# Nanobody design against a Campylobacter SAM-dependent methyltransferase

The target was a SAM-dependent methyltransferase from Campylobacter, possibly a single domain of it. Its site spanned helices and loops, mixing aromatic and aliphatic surface with charged side chains.

Target sequence: MNKKDIWENIYKERSRCILYPSENFVGFFYRTFIKEKKENISILELGCGWGNNLNFLRQEGYNPTGIDFSQEAVDYLKKQNYDVHCNNISQIDVNKYQSKFDLIYACGVLECNNIPDIEKTLLFCYKALKENGKIYILSTNNDFYDKDLVPTPITKELFLSIIKKYDINFKNIQIDYLTKTLYNQEKTIKLIEITCSK

Starting nanobody: QVQLVESGGGLVQPGGSLRLSCVASGFTVSFLVSNWFRQAPGKEREFVAGVLSSSGGTYYADSVKGRFTVSRDDAKNTVYLQMNSLKPEDTGVYYCKRYSNDLGKSLWGQGTQVTVSS

Predicted starting complex, target first:
């Protein structure tokens, strides 16, 4: 079963329940974009799933764009009038999105890809960002999940090697780590939080 | 039905203090983020201060830093705005806006008037 089929089955088997945004993303968004006077910004989510973060942004008065490779998730979100598209994040046509976004964010999605696809995705993000646009990445940093679900835990070394290899000129790179022990779990989830500017 | 109710506004002299409260009434829900906004007559609504529930992280508009403090009391499902060293430019209607994880949406209160005048 390929990666798309695995994620399609996960979406089909899960109930459409309460939408909880990522608390780390929410904190980042408020610290970075919430100003005394509201500014309209263009926002893209890679791997939007059931729209947890899209709903939060909508409730805050923004109209983000989402991309997910699950047709079922995209169909559900389109019925909710979200601006979402079914696509593989590593194969997005750059010409459609050149210098278009103030913010691109990816929560729990890059690590679900092999390294070549992560490289293509980061190149896309760089080209799709406006000057001074920002990227936010929140990803699994250790081997907590099975390799079928998370083949490529994201490390600082991997990220920095990719941007060097492709001469990607991100500025203000900030990398932070989070450790999370889930209730009744024997393992600890380690997360990496990466923010940069174009 | 859940409603946000602001209180604690009033008339105060420059340099004075007020403490605003925002209480969620109705059945109990959790809030991920709780914010204060204000609107002066003829102006657009502006962000003032906010607090995250999980981290307790706080953030402030530049115009209120060092004078205002936002805090929360989760047991009372209440968020507070302590306003010190008030200035006439702080005059306006103060609104509470809170995002509820349980509801999947943001709620607004109806506002409380703050007037800073001699």
């Amino acid at each position: 079963m390929n990666k798309k089929d695995i994620w399609e089955n996960i979406y089909k088997e899960r109930s459409r329940c309460i939408l909880y945004p990522s608390e780390n993303f929410v904190g980042f968004f408020y610290r970075t974009f919430i100003k005394e006077k509201k500014e309209n910004i263009s926002i893209l989510e890679l791997g939007c799933g059931w729209g947890n973060n899209l709903n939060f942004l909508r409730q805050e008065g923004y109209n983000p764009t989402g991309i997910d490779f699950s047709q079922e998730a995209v169909d559900y979100l389109k019925k909710q009038n979200y601006d979402v598209h079914c696509n593989n994040i590593s194969q997005i046509d750059v010409n459609k999105y050149q210098s278009k976004f103030d913010l691109i964010y990816a929560c729990g999605v890059l690590e679900c890809n092999n390294i070549p696809d992560i490289e293509k995705t980061l190149l896309f993000c760089y080209k799709a960002l406006k000057e001074n646009g920002k990227i936010y990445i929140l990803s699994t940093n250790n081997d907590f999940y099975d390799k079928d679900l998370v083949p490529t835990p994201i490390t600082k070394e991997l990220f920095l090697s990719i941007i060097k290899k492709y001469d990607i000129n991100f500025k203000n790179i900030q990398i932070d780590y989070l450790t999370k022990t889930l209730y009744n779990q024997e393992k600890t989830i380690k997360l990496i939080e990466i923010t940069c500017s174009k | 039905q859940v409603q946000l109710v602001e209180s604690g506004g009033g008339l105060v002299q420059p340099g004075g203090s007020l403490r605003l409260s925002c209480v969620a009434s109705g059945f109990t829900v959790s809030f991920l983020v709780s914010n204060w906004f204000r609107q002066a007559p003829g102006k657009e609504r502006e962000f003032v201060a906010g607090v995250l529930s999980s981290s307790g992280g706080t953030y402030y508009a530049d115009s209120v830093k060092g004078r205002f403090t936002v805090s929360r009391d989760d047991a009372k499902n209440t968020v507070y705005l302590q306003m010190n060293s008030l200035k006439p430019e702080d005059t306006g209607v103060y609104y509470c806006k809170r995002y509820s994880n349980d509801l999947g949406k943001s709620l607004w209160g109806q506002g409380t008037q703050v007037t800073v005048s001699s």

All structures and outcomes were computed rather than measured, with changes in binding reflecting how a prediction model rated each interface. Each design was made from the template, the best sequence up to that point. Replacements always refer to the binder, and numbering runs sequentially along each chain rather than by an antibody scheme.

## 1. Y99V+G104W

In CDR3, binder Y99 lay against target P21, F56 and Q59, while both it and the backbone of binder G104 hydrogen-bonded to target N55. Predicted affinity decreased sharply, and no reliable pose emerged. Valine probably could not fill the tyrosine's space, though the bulky tryptophan may also have interfered.

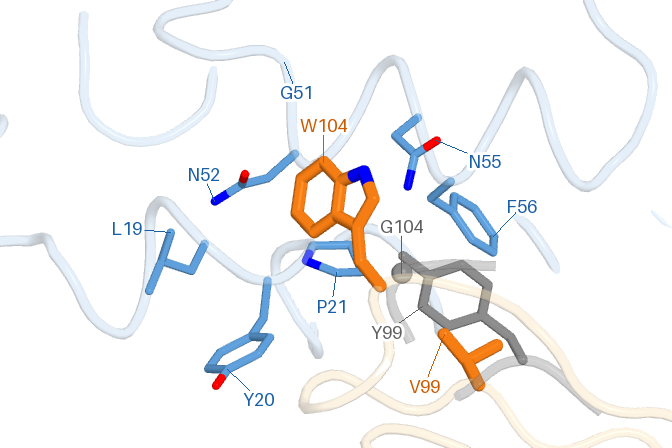
G104W and Y99V near target P21, N55 and F56, with old side chains in gray, new ones in orange and target residues in blue. Dashes in these pictures mark polar contacts in a single prediction; the text goes by what most predictions agree on, which may be fewer bonds.

## 2. Y59L+Y99V

Binder Y59 in CDR2 rested on target Y30, and binder Y99 covered the patch around target F56. The design underperformed badly in silico, with no dependable placement. Its overlap with design 1 suggested a need for Y99, although neither isolated that replacement.

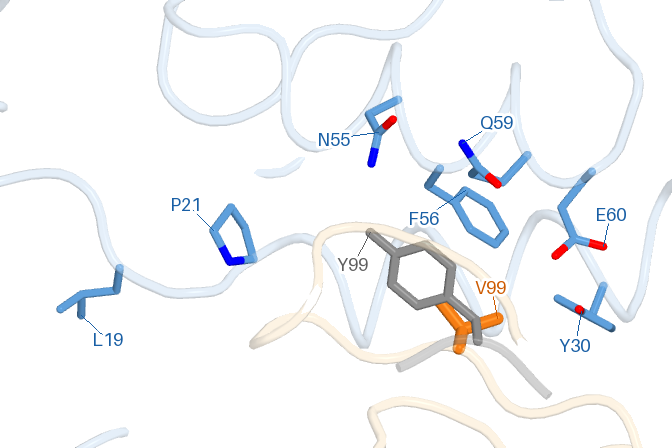
Y99V near target P21, N55, F56 and Q59.

## 3. Y59K+K97Y

Binder Y59 contacted target Y30, while K97 in CDR3 formed a salt bridge with target E60 and a hydrogen bond to the target Q59 backbone. A large decrease in predicted affinity followed, leaving the pose uncertain. Losing the salt bridge or placing lysine near target R31 could each have contributed.

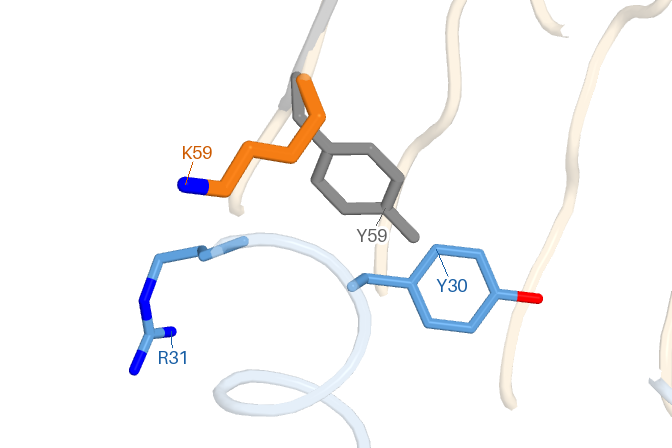
Y59K laid onto the template's pose, beside target Y30 and R31.

## 4. N35L+S106T

Binder N35 in CDR1 touched and hydrogen-bonded to target Y30. Binder S106 in CDR3 hydrogen-bonded to target E60 and, through its backbone, to target Q59. This pair underperformed in silico. T106 kept both bonds, but L35 retained only the packing, and binder F47 lost contact with target K35. Either larger side chain may have disturbed the fit.

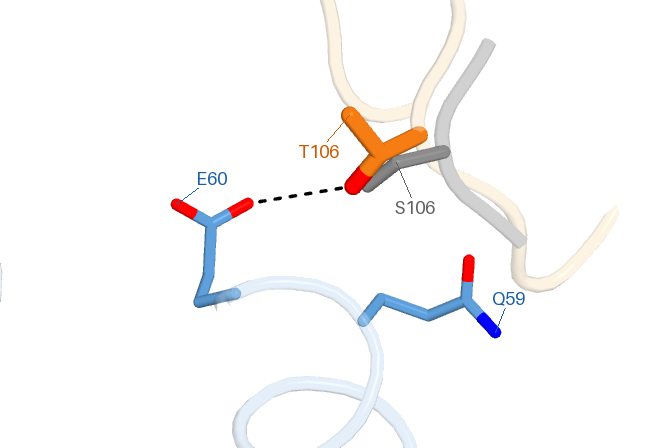
S106T beside target Q59 and E60.

## 5. L32F+Y59N

Binder L32 in CDR1 nestled among target P21, E23 and V26, and binder Y59 met target Y30. Predicted affinity fell steeply, and the nanobody could not be placed with confidence. Phenylalanine may have been too large for the niche, while asparagine offered less packing surface than tyrosine.

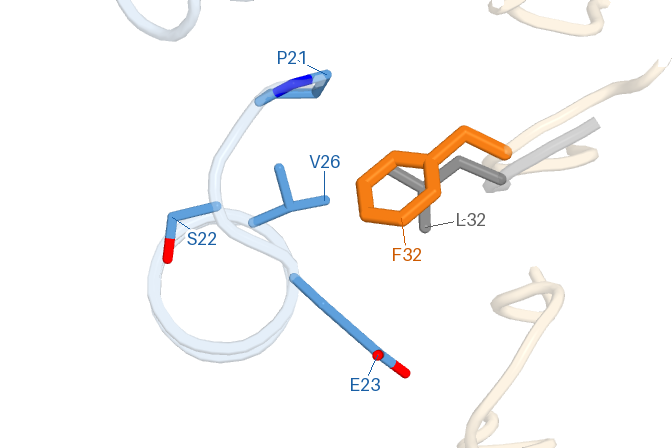
L32F among target P21, E23 and V26.

## 6. V33A+S106D

Binder V33 in CDR1 leaned on target Y30, and binder S106 bonded to target Q59 and E60. In silico, the design underperformed by a wide margin, yielding no trustworthy pose. Aspartate was plausibly repelled by target E60, and alanine would have covered less of target Y30.

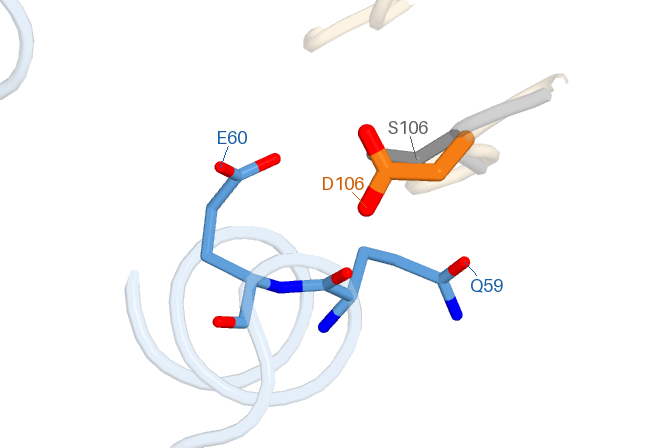
S106D laid onto the template's pose, beside target Q59 and E60.

## 7. S54G+G57D

In CDR2, binder S54 hydrogen-bonded to target E23, whereas binder G57 had no lasting contact. Predicted affinity increased, and this design became the template. G54 bonded to target E23 through its backbone, and D57 just grazed target R31. Glycine may have eased the loop's approach, or aspartate may have added a weak attraction.

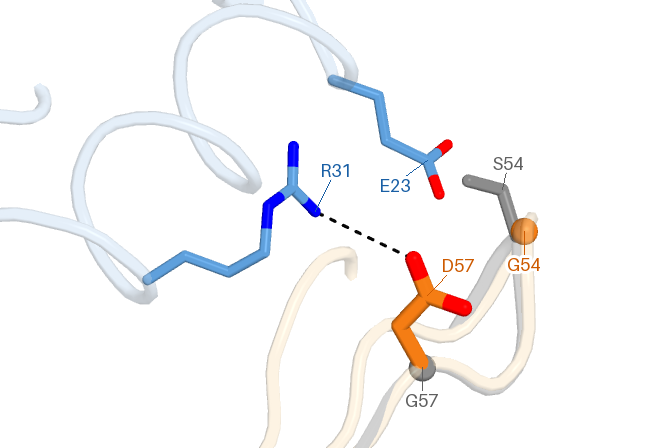
S54G and G57D with target E23 and R31.

## 8. N35G+N101T

Binder N35 had packing and a hydrogen bond with target Y30, and N101 in CDR3 sat against target Y20. The design outperformed the template in silico, so both replacements were carried forward. G35 made no steady contact, while T101 stayed on target Y20.

Elsewhere, binder framework residues E44 and D62 gained salt bridges to target K37 and K35, respectively, and binder K105 reached target Q59. Target E36 lost its salt bridge with binder R38, but also its like-charge contact with binder E46. The nanobody may have settled into better charge pairing, though neither replacement could be credited alone.

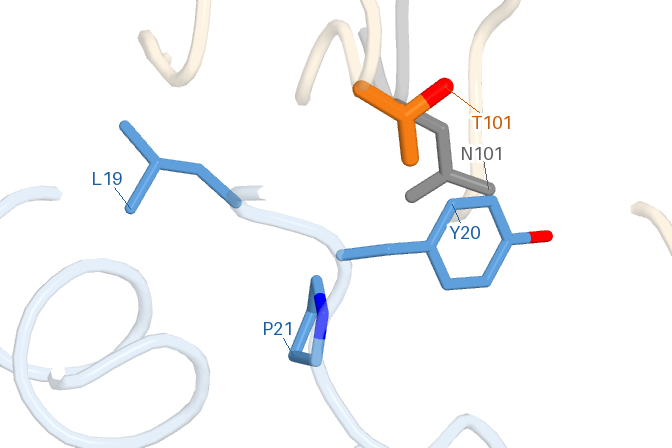
N101T near target L19, Y20 and P21.

## 9. T101V+G104S

Binder T101 touched target Y20, and the binder G104 backbone bonded to target N55. Here predicted affinity decreased. Both contacts survived, but the salt bridge from binder E44 to target K37 disappeared. The local contacts did not explain the result.

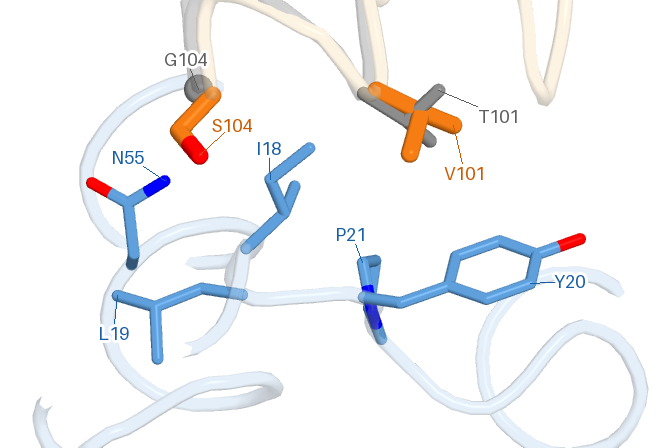
G104S and T101V near target Y20 and N55.

## 10. L32T+Y59W

Binder L32 met target P21, E23 and V26, while binder Y59 now spanned target G27, Y30 and R31. The combination underperformed in silico. T32 no longer reached target P21, and W59 lost target G27. Binder F47 also left target I34, and binder D62 lost its salt bridge. Threonine was probably too short, and tryptophan may have displaced the neighboring framework.

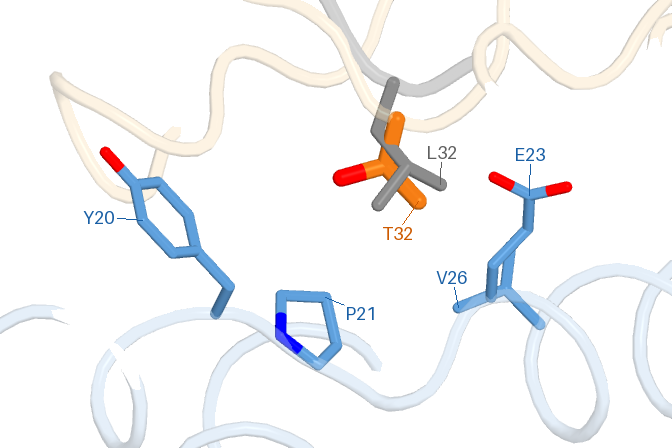
L32T among target P21, E23 and V26.

## 11. Y59I+D102S

Binder Y59 lay across target G27, Y30 and R31, and D102 in CDR3 had no stable partner on the target. Predicted affinity rose, making this the new template. I59 kept target Y30 and R31, while S102 remained without a steady contact. No new interaction accounted for the gain. Isoleucine may have fitted the helix better, or shedding a negative charge may have suited a site rich in glutamate.

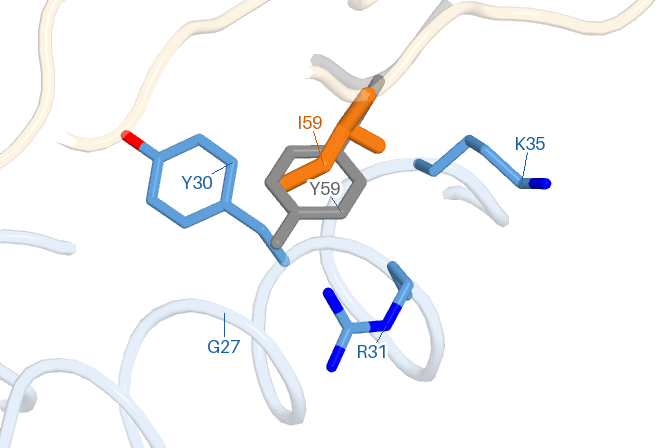
Y59I beside target G27, Y30, R31 and K35.

## 12. L32V+S55K

Binder L32 occupied its niche at target P21, E23 and V26, and S55 in CDR2 bonded to target E23 through both backbone and side chain. The design heavily underperformed in silico. V32 reached only target E23, which K55 merely brushed. Binder G54 lost its bond to that glutamate, and binder S106 its packing against target Q59. Reduced hydrophobic contact and the broken bonding network probably both mattered.

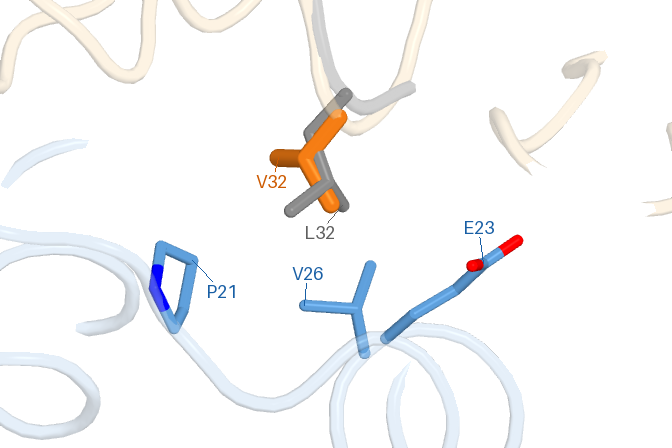
L32V among target P21, E23 and V26.

## 13. L52Y+K97F

Binder L52 in CDR2 pressed against target E23 and G27, and binder K97 paired with target E60. Predicted affinity dropped greatly, with no convincing pose. Tyrosine may have crowded the helix and, as in design 3, an aromatic residue at binder position 97 could not supply the salt bridge.

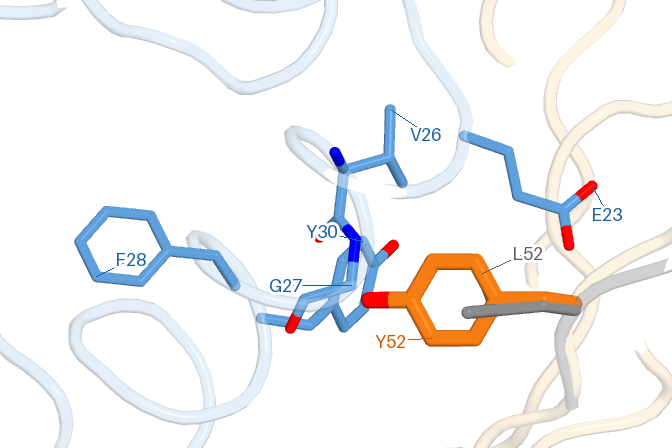
L52Y laid onto the template's pose, near target E23, G27 and Y30.

## 14. I59D+S106K

Binder I59 covered target Y30 and R31, and binder S106 engaged target Q59 and E60. The result was a decrease in predicted affinity. D59 left the helix contacts and took over the target K35 salt bridge from binder D62. K106 held target Q59 but made no bond to target E60. New hydrogen bonds from binder Y60 to target K35 and binder K97 to target Y30 apparently did not compensate.

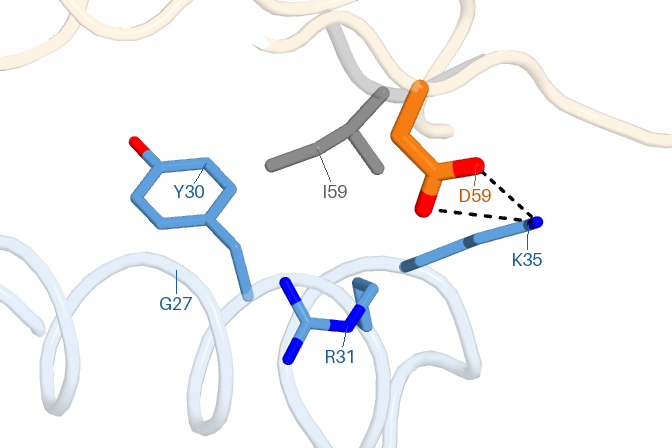
I59D near target Y30, R31 and K35.

## 15. L32I+T101S

Binder L32 contacted target P21, E23 and V26, and binder T101 rested on target Y20. Predicted affinity was essentially unchanged, and the template was kept. Both new residues preserved those contacts, suggesting that they were adequate substitutes, although binder I59 lost target Y30 and binder K105 lost target Q59.

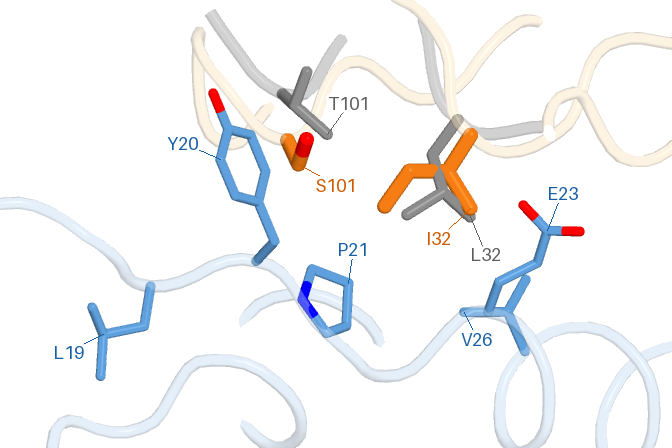
L32I and T101S near target Y20, P21, E23 and V26.

## 16. G54I+S106E

The binder G54 backbone bonded to target E23, while binder S106 bonded to target Q59 and E60. This design underperformed severely in silico. I54 kept its bond and added packing against target E23. E106 held target Q59 but brought its charge close to target E60. Binder S53 and K97 gained hydrogen bonds, and binder K105 lost its packing. Repulsion was the likeliest cause, consistent with design 6.

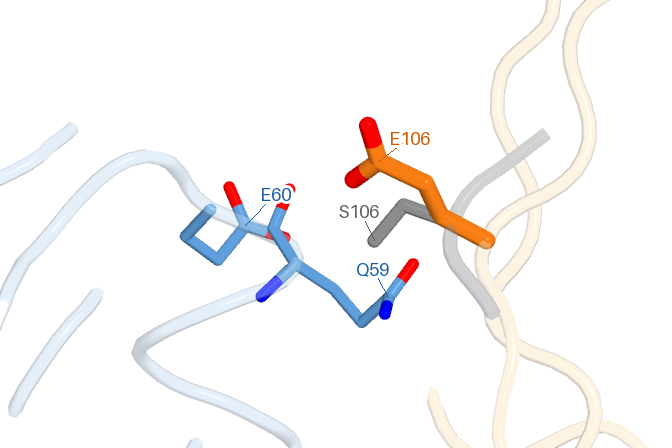
S106E beside target Q59 and E60.

## 17. S53K+G54V

In CDR2, binder S53 only skimmed target E23, to which the binder G54 backbone bonded. The design roughly matched the template in silico and was not carried forward. K53 stayed peripheral, V54 kept the bond while adding packing, and binder L32 gained contact with target Y20. Position 54 thus seemed to tolerate a branched side chain, further implicating S106E in design 16.

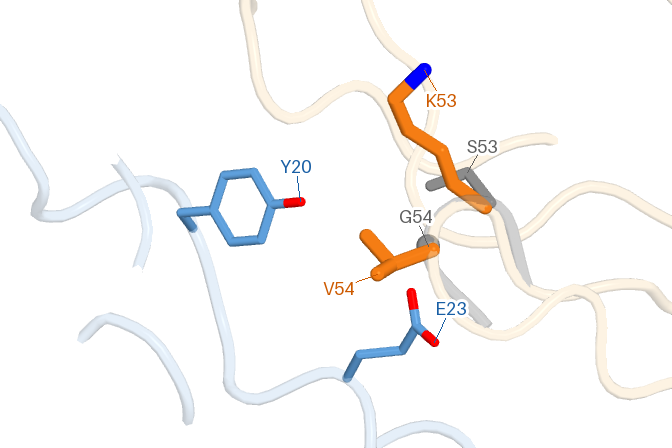
G54V and S53K near target Y20 and E23.

## The final design

Design 11 was the best overall and far outperformed the starting nanobody in silico. It carried N35G+S54G+G57D+Y59I+N101T+D102S.

Final sequence: QVQLVESGGGLVQPGGSLRLSCVASGFTVSFLVSGWFRQAPGKEREFVAGVLSGSGDTIYADSVKGRFTVSRDDAKNTVYLQMNSLKPEDTGVYYCKRYSTSLGKSLWGQGTQVTVSS

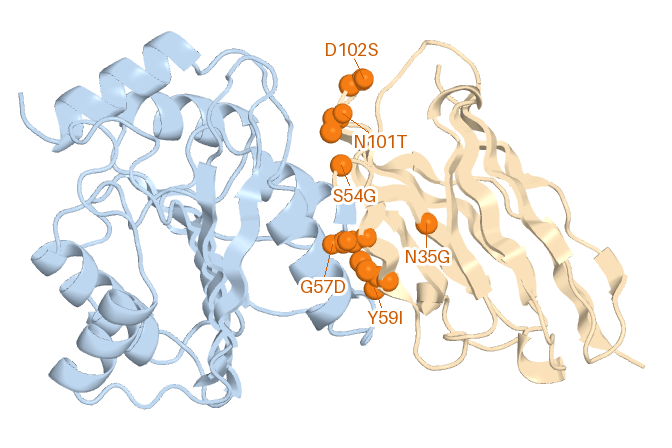
The final complex, with the target in pale blue, the binder in pale orange and side chains that differ from the start as orange spheres.

## What the predictions favored

Because replacements came in pairs, preferences at single positions remained inferences. In CDR3, the predictions favored aromatic Y99 against target P21, N55, F56 and Q59, with positive K97 and small, hydroxyl-bearing S106 facing target E60. In CDR1, leucine or isoleucine at position 32 spanned target P21, E23 and V26. In CDR2, aliphatic L52 and I59 lay along the target helix, while S55 and the backbone at position 54 held target E23. Glycine at binder position 35, together with T101, accompanied framework salt bridges to target K35 and K37.

The predictions disfavored designs with an acidic residue at binder position 106, valine at 99, an aromatic residue at 52 or 97, a shorter or aromatic side chain at 32, or lysine at 55. They also ran against those that replaced binder G104 or put a charged or small polar residue at binder position 59.